# Side-chain replacements in a nanobody against a Parcubacteria BON domain-containing protein

The starting design is a 115-residue nanobody (VHH) that sets its CDR2 and CDR3 loops against a largely helical, hydrophobic patch of its target, a BON domain-containing protein from the Parcubacteria group. All structures and effects on binding described here are computed predictions, not laboratory measurements.

Target sequence: MPQESQLADKIIRDQELIIGPVAWEQAQKVTGLRINIQSHEVDIEGDARDVLERLVAQYEKLFGKASREVCRDAVRPLLSQVPESDVPAVLR

Starting nanobody: QLQLVESGGGLVQAGGSMRLSCAASRNIDGYLMGWHRQAPGKQRELVAKIVNDFPIYADSVKGRFTISRDNTKNTVYLQMNSLKVEDTAVYYCAAFHVLTREEYWGQGTQVTVSS

A model of the two together, with the target as the first chain:
């Protein structure tokens, strides 16, 4: 799995621990995020920074700043492995 | 501290309807809200929870109960239709903060369904 797709995967799975299957339902609405429903494999199409930013915004619709912080917490252990150009400001 | 106060419980005949309310003492943004119940001699069980506008129900109540929230009133509701004697329990409102993981519970309201 590409490094930027690992960020999306971790965000979705950490949200799933809190909100259950709604996490995947929300992720499917994100343009540029390709999800296989059966395998839960995640790929990013296009600009990773833009797609990740849209993913965070999608979850923010649910519980606002608290959802955003869950996303930030999710990716924190992985940020050193991903080029800074792929990471939107909202996740730093 | 978040305080939760349930109301609307009481006695109802089987097949009847009842609406429970849970008033929160402050803003419930960022909280996963839900209803649980505990029947005599049984463990407390989840009845329903709501993720923003997405409800999740226990199988035993699906199709009969509806959870909703009104953020402008800091209130969560449980509409209970087609009530059965098995629904007799103390119903508790619960709040779980999605970031801090803190849990808050109300004192409960008795629902009694008579045949």
């Amino acid at each position: 799995m590409p490094q930027e797709s690992q960020l999306a995967d971790k965000i979705i799975r950490d949200q799933e621990l809190i909100i259950g299957p709604v996490a995947w339902e929300q992720a499917q609405k994100v343009t540029g995020l390709r999800i296989n429903i059966q395998s839960h494999e995640v790929d990013i199409e296009g600009d990773a920074r833009d797609v990740l930013e849209r993913l965070v915004a999608q979850y923010e619709k649910l519980f606002g700043k608290a959802s955003r912080e869950v996303c930030r917490d999710a990716v924190r252990p992985l940020l050193s492995q991903v080029p800074e150009s792929d990471v939107p400001a909202v996740l730093r | 501290q978040l305080q939760l106060v349930e109301s609307g419980g009481g006695l109802v005949q089987a097949g009847g309807s009842m609406r429970l309310s849970c008033a929160a003492s402050r803003n419930i943004d960022g909280y996963l809200m839900g209803w649980h119940r505990q029947a005599p001699g049984k463990q407390r069980e989840l009845v329903a929870k709501i993720v923003n506008d997405f409800p999740i129900y226990a199988d035993s109540v699906k199709g009969r109960f509806t959870i909703s929230r009104d953020n402008t009133k800091n209130t969560v509701y449980l509409q209970m239709n087609s009530l059965k004697v098995e629904d007799t329990a103390v119903y508790y409102c619960a709040a779980f903060h999605v970031l801090t993981r803190e849990e808050y519970w109300g004192q409960g309201t008795q629902v009694t369904v008579s045949s």

Residues are numbered sequentially along each chain, not by an antibody scheme. In CDR2, V51 rests against target I19 and F63, N52 touches target L62 and hydrogen-bonds to the backbone of K61, and F54 lies on target V22. In CDR3, V98 meets target I18, F63 and A66, while L99 covers target A66, E69 and V70. Each trial modifies the template, meaning the best design so far, and is compared with it.

## Trial 1: N52W

Tryptophan replaces binder N52, which touches target L62 and hydrogen-bonds to the K61 backbone. The result is a large predicted loss. The nanobody can no longer be placed reliably, perhaps because a bulky indole cannot approach the target backbone as the small amide does.

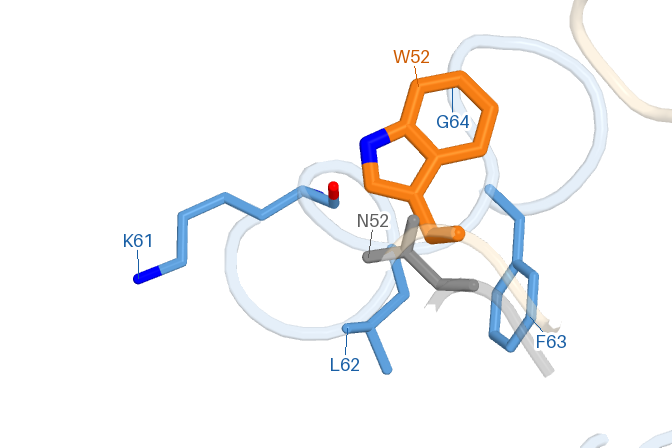
N52W beside target K61, L62, F63 and G64, with the old side chain gray, the new one orange and target residues blue. Each close-up shows one of several predicted models, with close polar atoms joined by dashes; some don't hold up in repeat predictions, and the text doesn't count them.

## Trial 2: F54Y+F96L

Binder F54, which lies on target V22, gains a hydroxyl, and binder F96, which only grazes target I18, becomes leucine. The pair is predicted to strengthen binding and enters the template. Y54 contacts target Q26 and L62 and hydrogen-bonds to Q26 and K29, while L96 has no lasting contact. Reaching the polar rim of the patch may explain the gain, although neither replacement is tested alone.

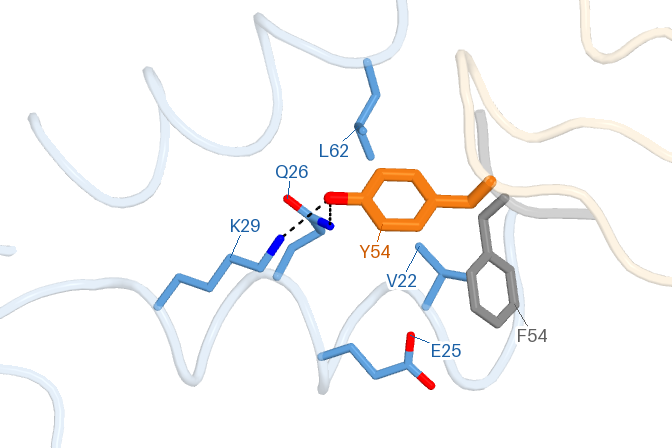
F54Y with target V22, E25, Q26, K29 and L62.

## Trial 3: Y54L

Leucine takes the place of binder Y54, which leans on target Q26 and L62 and hydrogen-bonds to Q26 and K29. This is expected to hurt badly. No dependable binding arrangement emerges, suggesting that hydrophobicity alone cannot stand in for the reach of the ring and its hydroxyl.

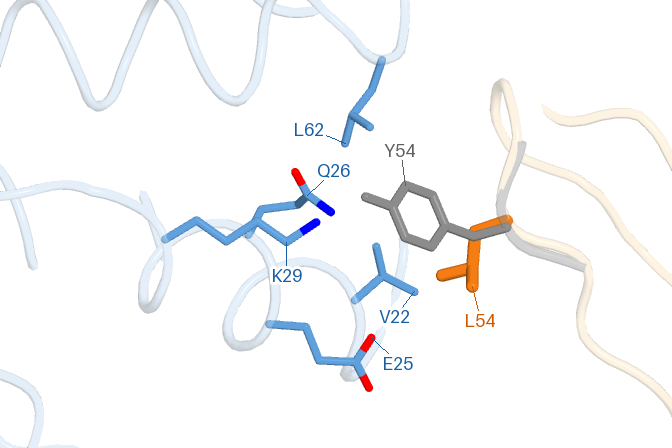
Y54L laid onto the template's pose, near target V22, Q26, K29 and L62.

## Trial 4: R101A

Binder R101, a CDR3 residue touching target I18, is cut back to alanine. The change is predicted to destabilize the complex severely, and the nanobody's position becomes uncertain. The modest contact with I18 does not explain so large an effect; arginine's length or charge may contribute.

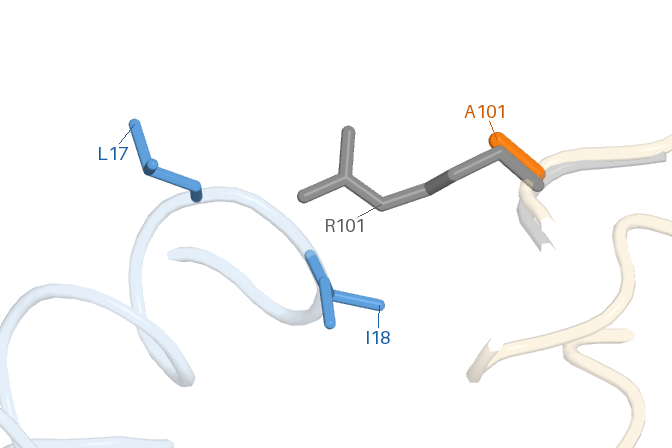
R101A superimposed on the template's pose, with target L17 and I18.

## Trial 5: L99Y+R101G

Binder L99, lying against target E69 and V70, becomes tyrosine, while binder R101, against target I18, becomes glycine. A large predicted loss follows, with no trustworthy placement. Given trial 4, removing the arginine could be enough, so the effect of tyrosine at 99 remains unknown.

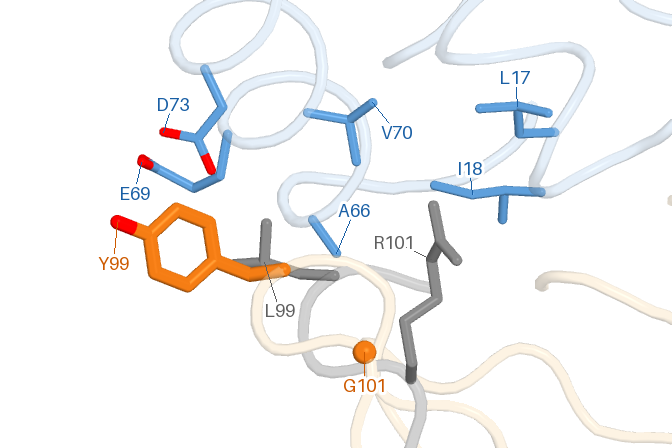
L99Y+R101G with target L17, I18, A66, E69, V70 and D73.

## Trial 6: L32V

In CDR1, binder L32 touches target I19 and F63 and is shortened to valine. The replacement is expected to help and is carried forward. V32 keeps only the F63 contact, but binder N52 now reaches target F63 and binder I56 reaches target P21. The smaller side chain may let CDR2 settle closer.

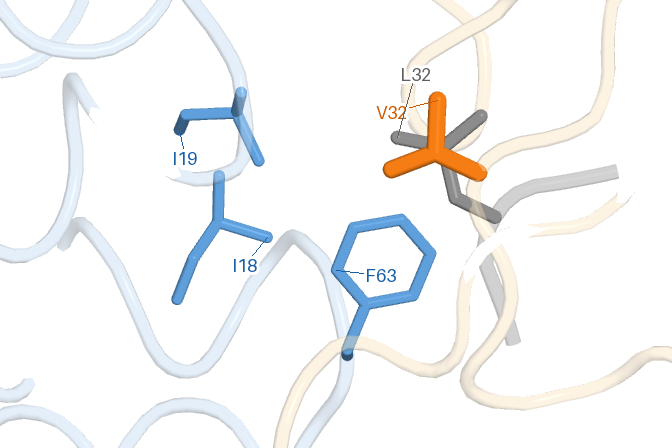
L32V with target I18, I19 and F63.

## Trial 7: R101L

Leucine replaces binder R101, which still rests on target I18. Binding is predicted to weaken sharply, and the model finds no convincing orientation. Since leucine could supply a nonpolar contact, arginine probably offers something more, such as its charged tip.

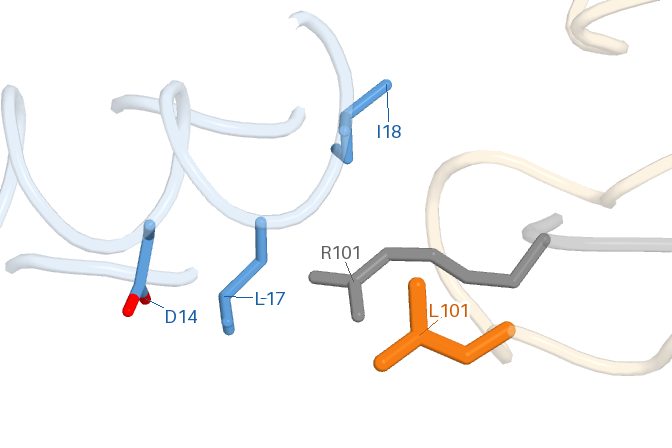
R101L with target D14, L17 and I18.

## Trial 8: V51R+Y54T

Binder V51, nestled among target I19, V22 and F63, becomes arginine. Binder Y54, which touches target V22, Q26 and L62 and hydrogen-bonds to Q26 and K29, becomes threonine. Together they are expected to hurt greatly, and the interface is left undefined. Burying a long charged group and removing the ring are both plausible causes.

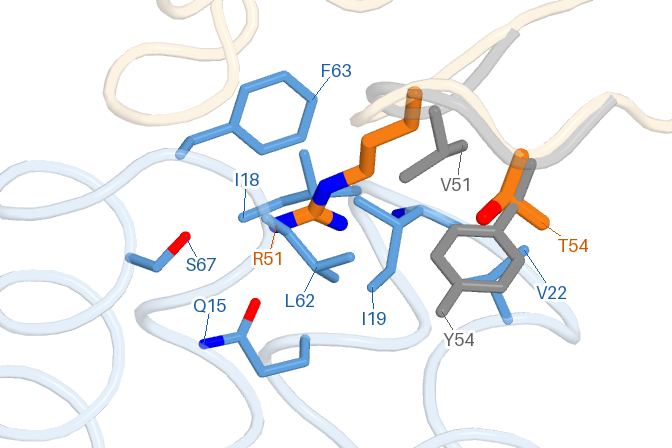
V51R+Y54T laid onto the template's pose, among target I18, I19, V22, L62 and F63.

## Trial 9: V51P

Proline is substituted for binder V51, the neighbor of target I19, V22 and F63. The outcome is a predicted loss. P51 retains I19 and F63, and binder Y54 gains target F63. However, binder V32 leaves F63, and binder N52 loses both target L62 and its hydrogen bond to the K61 backbone. Proline's constrained backbone probably shifts the loop.

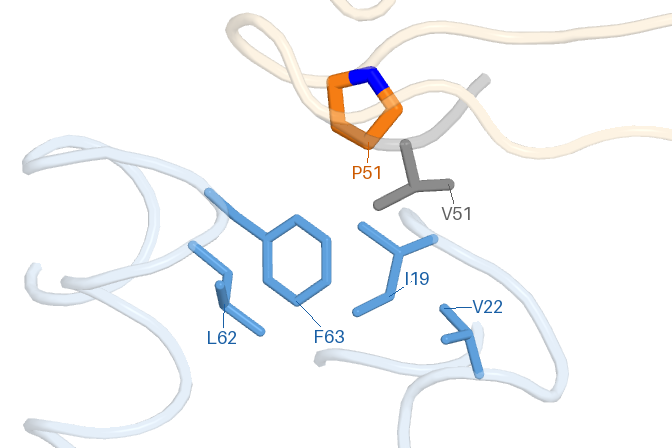
V51P with target I19, V22, L62 and F63.

## Trial 10: Y31F

Binder Y31, a CDR1 residue that only brushes target F63, loses its hydroxyl. Predicted binding is essentially unchanged, and the template keeps tyrosine. F31 is just as marginal to the interface, so the hydroxyl appears to contribute little.

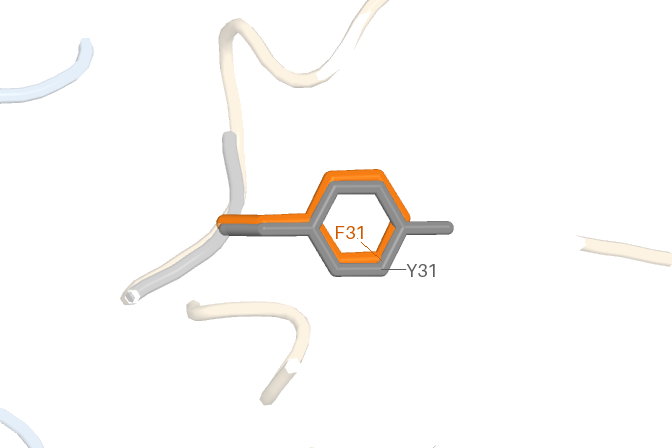
Y31F, with no target residue near enough to be drawn.

## Trial 11: Y31R+V51D

Arginine replaces binder Y31, at the fringe of target F63, and aspartate replaces binder V51, against target I19, V22 and F63. The combination is predicted to destabilize the complex greatly and yields no reliable binding geometry. A carboxylate in hydrophobic surroundings is the likelier cause, though R31 may share responsibility.

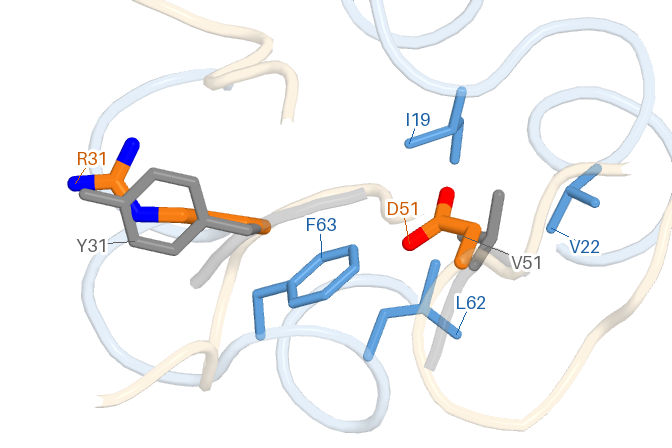
Y31R+V51D overlaid on the template's pose, with target I19, V22, L62 and F63.

## Trial 12: I56A+V98Q

Binder I56, touching target P21 and V22, becomes alanine, and binder V98, touching target I18 and F63, becomes glutamine. The pair is predicted to weaken binding. A56 makes no persistent contact, while Q98 meets target I18 and A66 and hydrogen-bonds to the F63 backbone.

Elsewhere, binder K49 bonds to the target I19 backbone and Y54 gains target F63, but binder V32, V51 and N52 lose their respective links to target F63, V22 and the K61 backbone. The new hydrogen bonds seem not to repay the lost packing, and either replacement could be responsible.

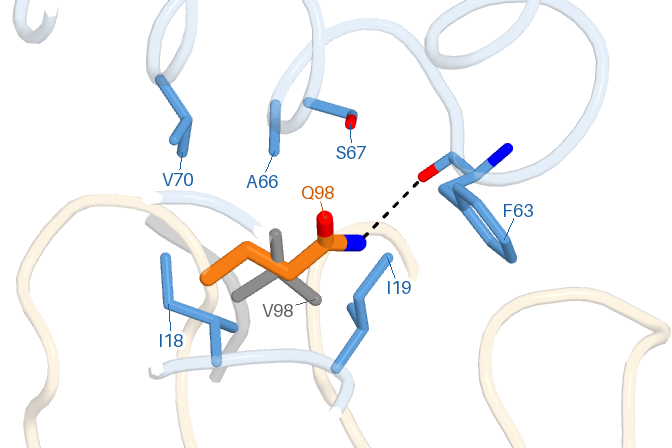
V98Q with target I18, I19, F63, A66, S67 and V70.

## Trial 13: V98M

Binder V98, in contact with target I18 and F63, is lengthened to methionine. This brings a predicted gain, and the variant becomes the template. M98 lies across target I18, A66 and S67, and binder Y54 gains target F63. As in trial 12, binder V32, V51 and N52 give up target F63, V22 and the K61 backbone, so those losses need not be harmful themselves. A flexible, nonpolar chain probably fills the space between the target helices better.

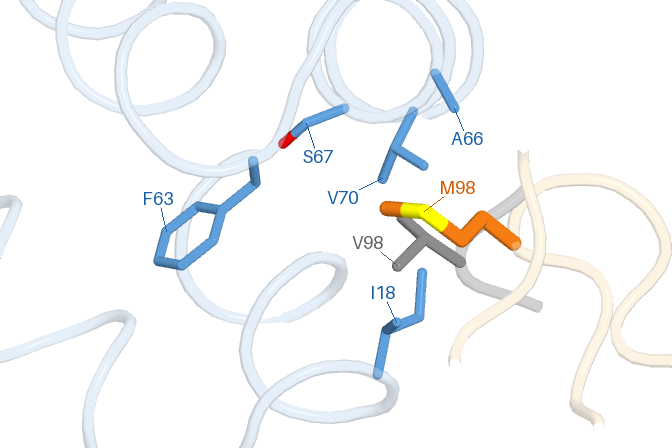
V98M with target I18, F63, A66, S67 and V70.

## Trial 14: Y54F+M98I

Binder Y54, now against target V22, L62 and F63, returns to phenylalanine, and binder M98, against target I18, A66 and S67, becomes isoleucine. The predicted loss is large. F54 keeps V22 and L62, I98 adds target F63 to methionine's partners, and binder V32, V51 and N52 pick up target F63, V22 and L62, respectively. These contacts do not explain the result, and the effects of the two replacements cannot be separated.

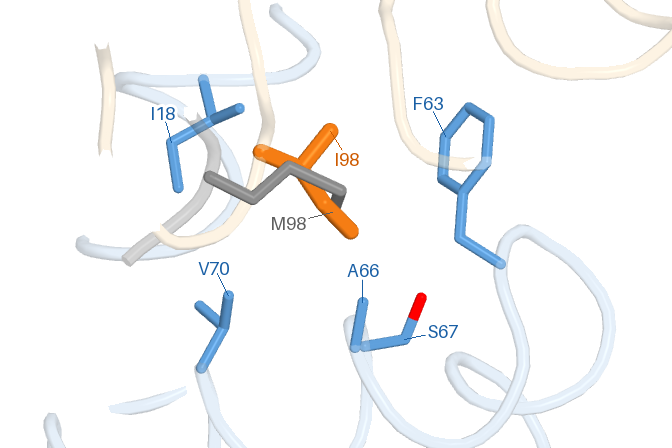
M98I with target I18, F63, A66, S67 and V70.

## Trial 15: R101L

Leucine again replaces binder R101, which in this template touches target L17. The change is expected to hurt severely. The nanobody adopts a different pose, with L101 against target K61, suggesting that arginine helps set the orientation of the whole binder.

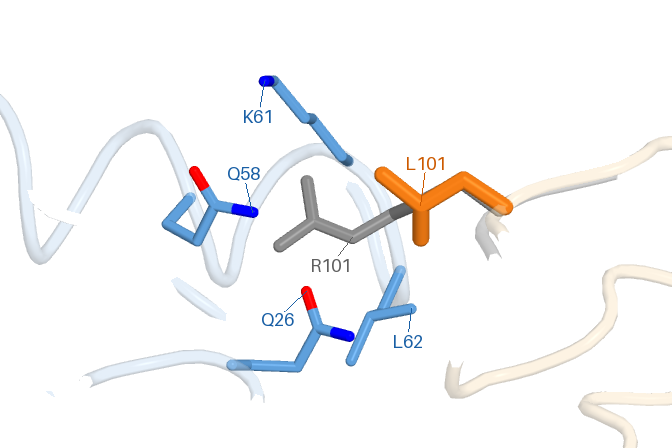
R101L with the old binder laid onto the new pose, near target Q26, Q58, K61 and L62.

## Trial 16: R101E

Glutamate reverses the charge of binder R101, next to target L17. This is predicted to weaken binding drastically, leaving no well-defined complex. Repulsion from nearby target D14 is a possible reason, and a preference for positive charge would fit every replacement tried here.

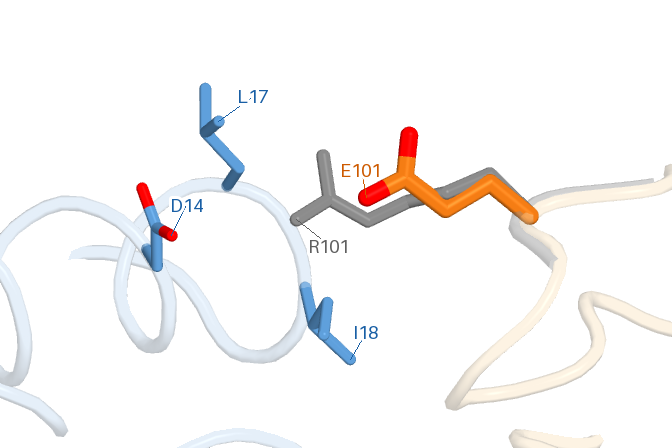
R101E superimposed on the template's pose, with target D14, L17 and I18.

## Trial 17: M98P

Proline replaces binder M98, which spans target I18, A66 and S67. A large predicted loss results. P98 reaches only I18, and although binder I56 gains target I19, binder N52 loses the hydrogen bond it makes to the target L62 backbone in this template. Proline probably leaves the space underfilled and may distort CDR3.

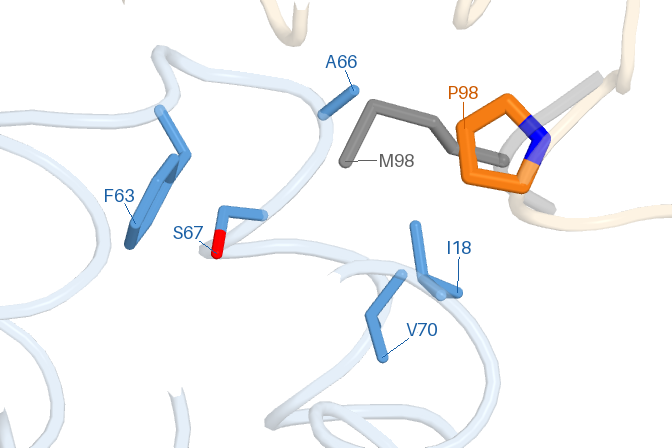
M98P with target I18, F63, A66, S67 and V70.

## The final design and what the target favors

The best design is the template from trial 13, carrying L32V+F54Y+F96L+V98M. It represents a large predicted gain over the start, and its interface is modelled with moderate confidence.

Final nanobody: QLQLVESGGGLVQAGGSMRLSCAASRNIDGYVMGWHRQAPGKQRELVAKIVNDYPIYADSVKGRFTISRDNTKNTVYLQMNSLKVEDTAVYYCAALHMLTREEYWGQGTQVTVSS

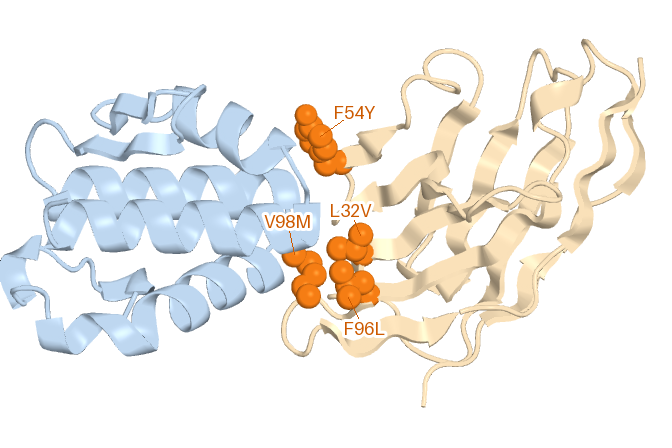
The whole final complex, with the target pale blue, the binder pale orange and side chains that differ from the start as orange spheres.

The predictions favor a binder that covers the hydrophobic surface around target I18, I19, V22, L62 and F63. In CDR2, this means a compact nonpolar valine at 51 against target I19 and F63, with binder K49 also touching I19. Position 52 suits a small polar asparagine that bonds to the target backbone. Position 54 suits tyrosine, whose ring lies on target V22, L62 and F63, although its earlier hydrogen bonds are absent from the final model.

In CDR3, the predictions favor flexible methionine at 98 against target I18, A66 and S67, and arginine at 101 beside target L17, even though no salt bridge is modelled. Binder L99 covers target E69 and V70 but is never varied alone. In CDR1, valine is preferred to leucine at 32, and 31 accepts tyrosine or phenylalanine.

The predictions argue against tryptophan at binder position 52, leucine at 54, proline at 51 or 98, and giving up the arginine at 101. Charge at 51, threonine at 54, alanine at 56, and glutamine or isoleucine at 98 also look unfavorable, though that evidence comes only from paired replacements.